Side-chain preferences of a minibinder against an Enterococcus DUF2262 protein

A protein surface that mixes acidic side chains with exposed aromatic rings poses a double problem: a partner must cover the nonpolar patches without stripping water from charges it cannot compensate. The DUF2262 domain-containing protein from Enterococcus presents such a surface, and a 74-residue minibinder is examined against it here. All structures and outcomes are computed predictions rather than measurements, and real binding may differ.

The target sequence is: MFTYDKDDEMYVVEIEGLTFCCEEIQNGSEATVKKLVEAYQNRFSNIVSFMLPELEEFYGNLTIDEVVKNLGKATINLDNNQVTYAEQTLDNTHIFCYEFDDNFNELYYFSIDG

The starting binder sequence is: MKKLFEALEDSIRVSKQERGGKVVVAAPAANGEKFEFEFDNKADATAFLAEVEAFRDENDFEAVLEWLREKLAQ

Predicted complex (target, then binder):
Amino acid sequence: MFTYDKDDEMYVVEIEGLTFCCEEIQNGSEATVKKLVEAYQNRFSNIVSFMLPELEEFYGNLTIDEVVKNLGKATINLDNNQVTYAEQTLDNTHIFCYEFDDNFNELYYFSIDG
Amino acid sequence: MKKLFEALEDSIRVSKQERGGKVVVAAPAANGEKFEFEFDNKADATAFLAEVEAFRDENDFEAVLEWLREKLAQ
């Protein structure tokens, strides 16, 4: 399921509009990816709500629909449980990042980096 | 994707989140250290977050780490 990206030196899989990456494939990595795809989809509205207060402070008033439309593809790093939105379109100079645990039931350290 | 991770490598992200009636400013560093500061209100947290960002803009990774360690120790 994973493909090695030589330029990035990471194993990568794109599935259900998400990108997963890791430096080394571990036993159970494919099962973890499948579980996280389902968890992300189930928790997506909660994830957006988690990010929204800081996004509104930074960009001004935003609706949930505006965040959803501009968030872009999530990249999920399995090595550190970090999610990055490098393709977001609220601007062209920042990326959004947070960490998760417990299949996205815990979210923390949301940042706007740029 | 490597450029994305290289930009985050040797960096200190800064976040702000309401937690338990407080506002927490967190600074997870690329080396794995995690700094958390609690504030009674959003204005004080926002001011501290801006202070961290300003210091980060003018100083290298190790200097920012030492600065945050000192802030945490009071």

In the starting model, the binder's N-terminus and first helix lie against target D8, M10, C21 and T84. The following loop and three strands gather around target Y109, with salt bridges to target E54, E57 and E99. Each variant is made from the best design so far and compared with it.

When introduced together into this binder, S15N and Q17R are predicted to impair binding. In the first strand, binder S15 rests against target Y109 and F110, while Q17 grazes target F50, L107 and Y109. The variant cannot be placed reliably on the target. Both replacements are larger and may crowd the aromatic patch, but their effects cannot be separated.

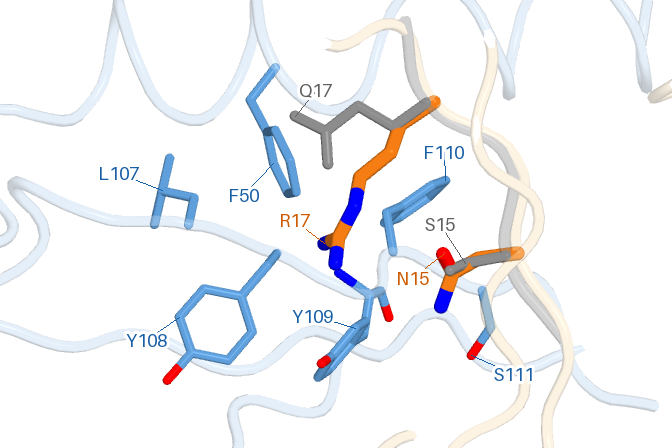
S15N and Q17R laid onto the earlier design's pose near target F50, Y109 and F110, with old side chains in gray, new ones in orange and target residues in blue. Here and below, any dashes link polar atoms that lie close in one sampled model; a bond that most other predictions lack is treated as absent in the text.

The K16V variant, modelled in complex with the target, is seemingly a weaker binder. Binder K16, also in the first strand, lies along target E54 and forms salt bridges with E54 and E57. Valine has neither the reach nor the charge for this, which probably explains why no dependable complex emerges.

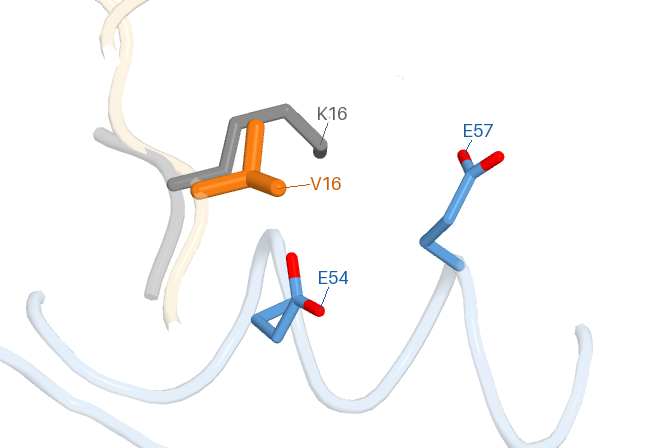
K16V beside target E54 and E57.

With K2R and R13K, the predicted affinity falls. Binder K2, in the first helix, contacts target D8 and hydrogen bonds to it through the backbone. The binder's loop residue R13 lies against target C97, S111 and D113, pairs with E99, and hydrogen bonds to S111 and the Y109 backbone. The variant's placement is uncertain. Lysine keeps the charge but lacks the flat guanidinium group that lets arginine serve several partners at once.

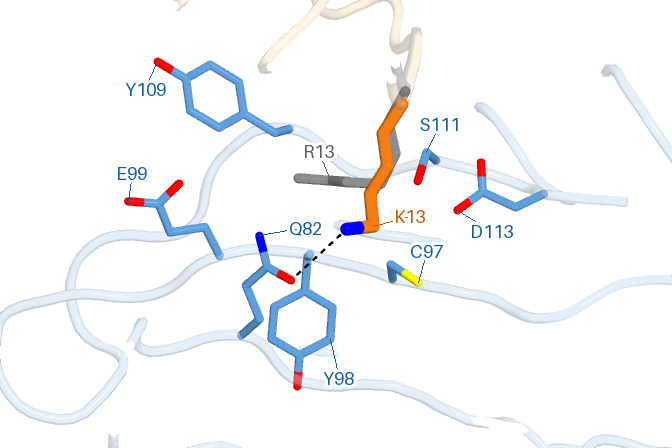
R13K among target C97, E99, Y109, S111 and D113.

Against the target, K2R alone makes for an essentially unchanged binder in the prediction, and it is not kept. R2 gives up the contacts with target D8 and only brushes D7. Those contacts therefore seem dispensable, which points to R13K as the cause of the preceding loss.

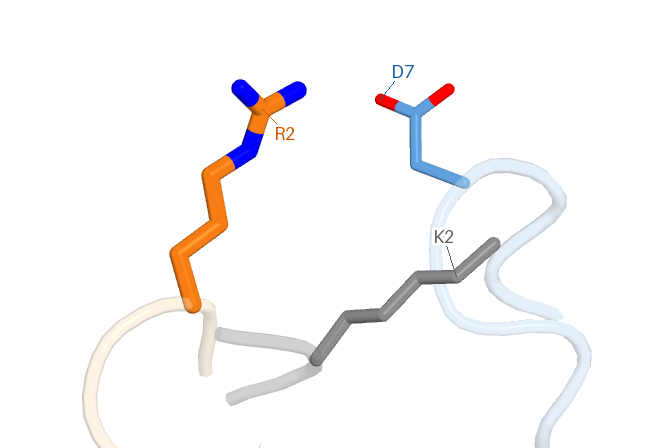
K2R near target D7, with the old binder laid onto the new pose.

It seems from the model that the variant with E36F and T46F binds less strongly than the best design so far. Binder E36, in the third strand, hydrogen bonds to target Y109, and T46, in the second helix, lightly contacts target E57. No clear binding mode remains. Either the lost hydrogen bond or a bulky ring beside a carboxylate could be responsible.

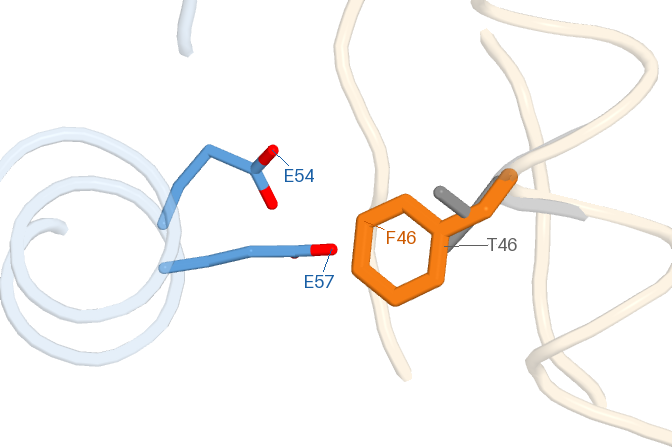
T46F laid onto the earlier design's pose near target E54 and E57.

When introduced into the first helix, L8V has no appreciable effect on predicted binding and is set aside. Binder L8 skims target Q82 and T84, and valine keeps a slight contact with Q82. So marginal a position apparently tolerates a shorter nonpolar side chain.

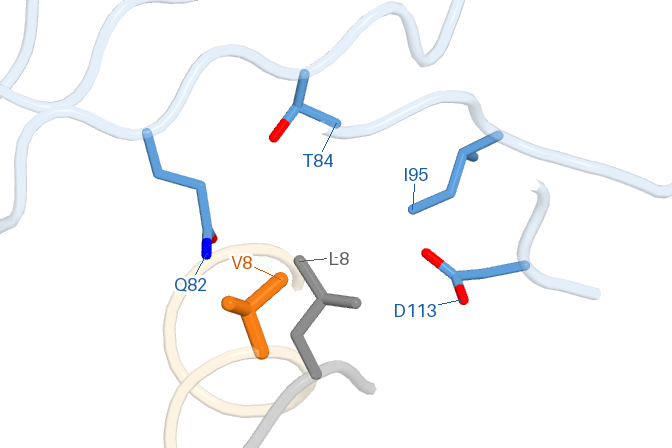
L8V with target Q82, T84, I95 and D113.

The variant with V14M and Q17I, modelled with the target, appears to be a weaker binder. The binder's loop residue V14 sits at the edge of target F110 and S111, and Q17 has only its light contacts around target Y109. The new side chains cannot be located with confidence. Added length at position 14 or lost polarity at position 17 may be the cause.

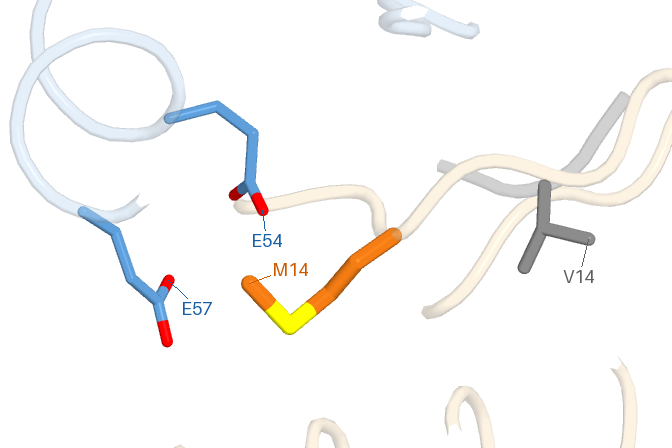
V14M laid onto the earlier design's pose, with target E54 and E57.

With L49K, the predicted affinity rises sharply, and this variant becomes the best design so far. Binder L49, in the second helix, has no consistent contact with the target, whereas lysine just reaches target E54. A positive charge near this acidic helix is plausibly favorable, although so slight a contact does not explain the size of the gain.

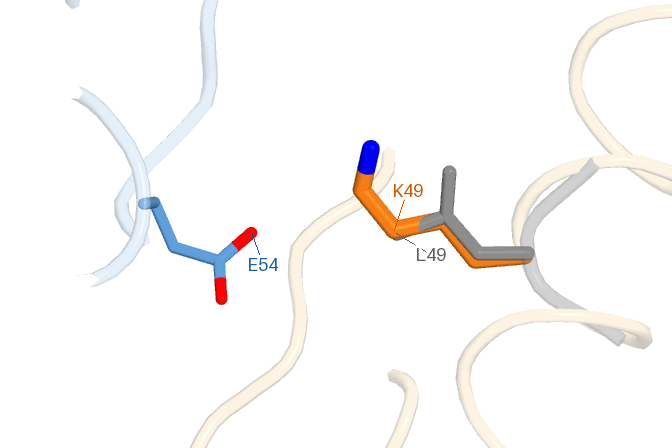
L49K beside target E54.

Against the target, M1N with K34I makes for a binder of about the same computed strength, and neither change is retained. At the binder's N-terminus, the contact that M1 now makes with target C21 gives way to a backbone hydrogen bond to D8. In the third strand, I34 still lies against target Y109 but loses the lysine's salt bridge to E99, and binder E36 loses its hydrogen bond to Y109. These polar links may be dispensable, or the new bond may offset them.

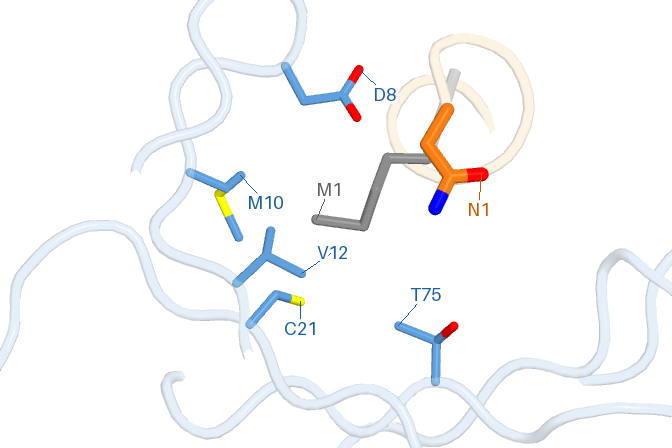
M1N near target D8, M10, V12 and C21.

The variant with F5Y and S15E is predicted to bind far less strongly than the best design so far. Binder F5, in the first helix, rests on target D8 and M10, and S15 on target Y109 and F110. The model finds no convincing arrangement for the variant. A larger, charged residue against the rings is a plausible cause, but the added hydroxyl at position 5 may also contribute.

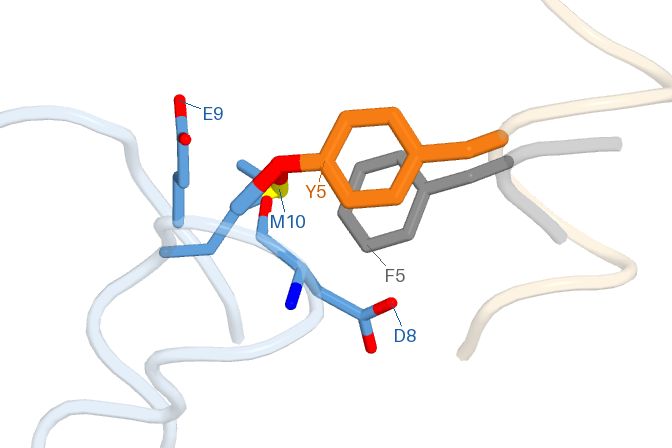
F5Y near target D8, E9 and M10.

When introduced into this binder, T46A leaves predicted binding about the same and is not carried forward. Alanine loses the threonine's faint contact with target E57, which seems to matter little. Elsewhere, binder M1 gains contact with target V12, while binder A7 parts from target I95.

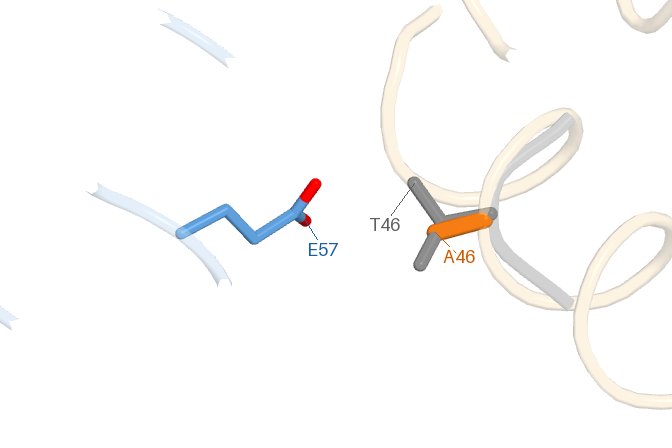
T46A beside target E57.

The variant with K16E and R56Y, modelled in the complex, is seemingly a much weaker binder. K16E puts a negative charge where lysine paired with target E54 and E57, while R56Y, in the second helix, replaces an arginine that only grazes target D113. No reliable placement is found. Repulsion at position 16 would agree with the K16V result, though R56Y may share in the loss.

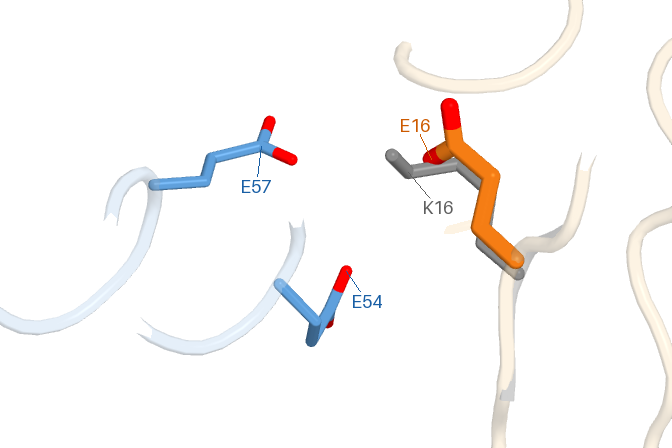
K16E beside target E54 and E57.

With A26L, the expected affinity falls steeply. Binder A26, in the second strand, sets its methyl group against target Y109, and the leucine variant has no well-defined position on the target. There is probably too little room beside the ring for a large side chain.

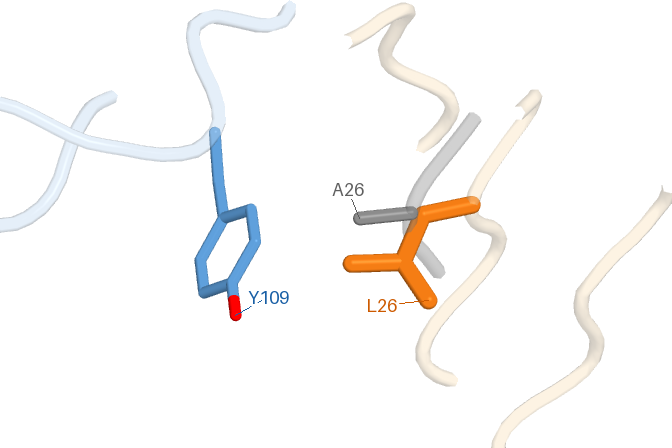
A26L beside target Y109.

Against the target, S15L makes for a far worse binder in the prediction. Serine fits against target Y109 and F110, whereas leucine leaves the complex unresolved. Leucine often suits aromatic neighbors, so this single change suggests that space limits position 15, consistent with the earlier variants containing S15N and S15E.

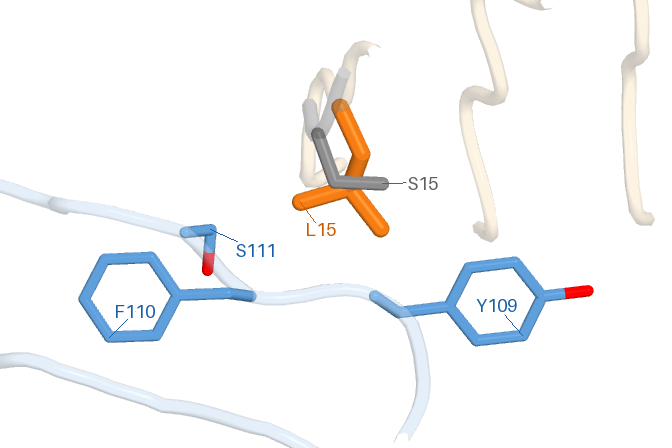
S15L with target Y109, F110 and S111.

It seems from the model that the variant with S15A and K34R binds about as strongly as the best design so far, which stays in place. A15 preserves the contacts with target Y109 and F110, and R34 those with target E99 and Y109. Binder M1 gains contact with target V12 and K2 a backbone hydrogen bond to target D8, while A7 leaves target I95. The serine hydroxyl appears unnecessary.

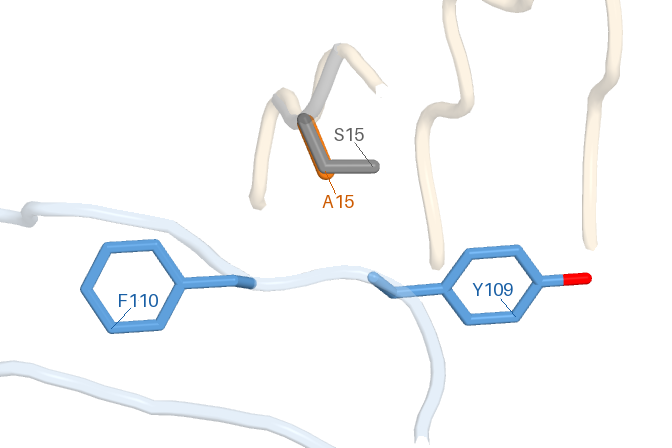
S15A beside target Y109 and F110.

When introduced together, S15T and K34R are expected to impair binding. T15 touches target S111 as well as Y109 and F110, and R34 keeps the lysine's partners. Binder M1 and R13 gain contacts with target V12 and S111 respectively, and A7 again loses target I95. Only position 15 differs from the preceding variant, so the branched threonine is probably already too bulky, despite its added contact.

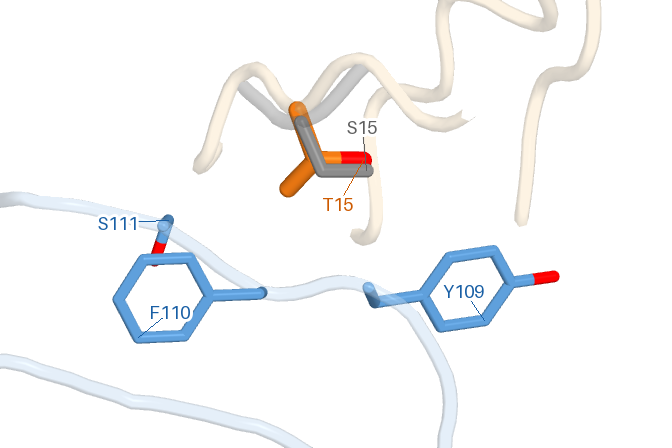
S15T with target Y109, F110 and S111.

The variant with Q17E and V64T, modelled with the target, is seemingly a stronger binder, and both changes are carried forward alongside L49K. Glutamine's glancing contacts with target F50 and L107 through Y109 give way to a hydrogen bond from E17 to the Y109 backbone, although binder A7 loses target I95. Position 64, in the third helix, has no persistent target contact before or after. A carboxylate is a good acceptor for a backbone amide, making Q17E the likelier contributor, but neither change is tested alone.

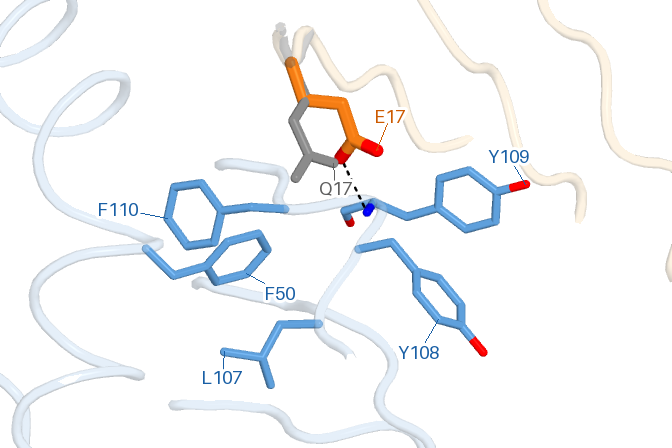
Q17E among target F50, L107, Y108, Y109 and F110.

With K16L, the computed affinity falls. Leucine only brushes target E54 and F110, and the salt bridges from position 16 to E54 and E57 disappear. Binder K49 now pairs with target E54, but apparently cannot replace a lysine that engages both glutamates.

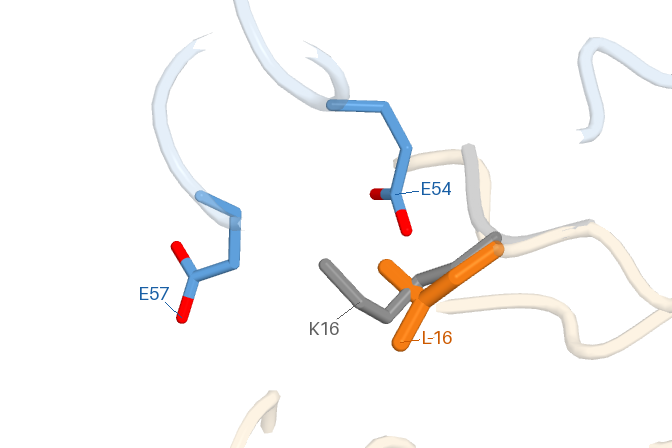
K16L beside target E54 and E57.

Against the target, M1L with A26G makes for a better predicted binder, and both changes are kept. L1 retains the methionine's contact with target V12 and adds D8. G26 has less contact with target Y109 than alanine does, while binder E36 now settles against that tyrosine. Removing the methyl group may let the strands fit more closely around the ring, though the gain could equally come from the N-terminus.

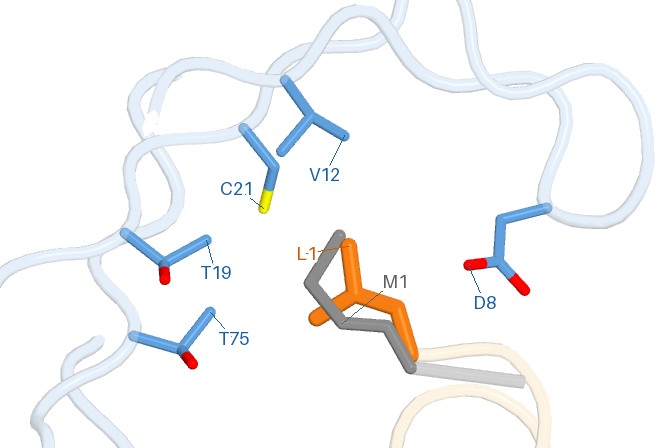
M1L near target D8, V12, T19, C21 and T75.

The best design overall carries M1L, Q17E, A26G, L49K and V64T. It is predicted to bind far better than the starting design, and its interface is modelled with confidence.

Its sequence is: LKKLFEALEDSIRVSKEERGGKVVVGAPAANGEKFEFEFDNKADATAFKAEVEAFRDENDFEATLEWLREKLAQ

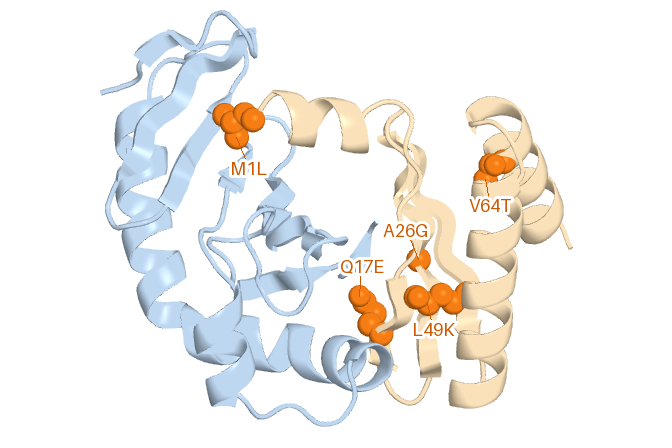
The final complex, with the target in pale blue, the binder in pale orange and the side chains that differ from the start as orange spheres.

The predictions favor a binder that leaves room for target Y109 and surrounds it with polar partners. This means serine or alanine at binder position 15 and glycine or alanine at 26, with P28, K34 and E36 against the tyrosine and, probably, glutamate at 17 to accept a backbone hydrogen bond. Arginine is preferred at 13, where it links target E99, Y109 and S111. Toward target E54 and E57, the predictions favor positive charge, supplied by lysines at binder positions 16 and 49. The nonpolar binder residues L1, L4 and F5 cover the patch around target M10, V12, C21 and T84, while binder positions 2, 8, 34 and 46 tolerate some variation. The changes to avoid, by these predictions, are added bulk at 15 or 26, lysine in place of arginine at 13, and loss of the positive charge at 16.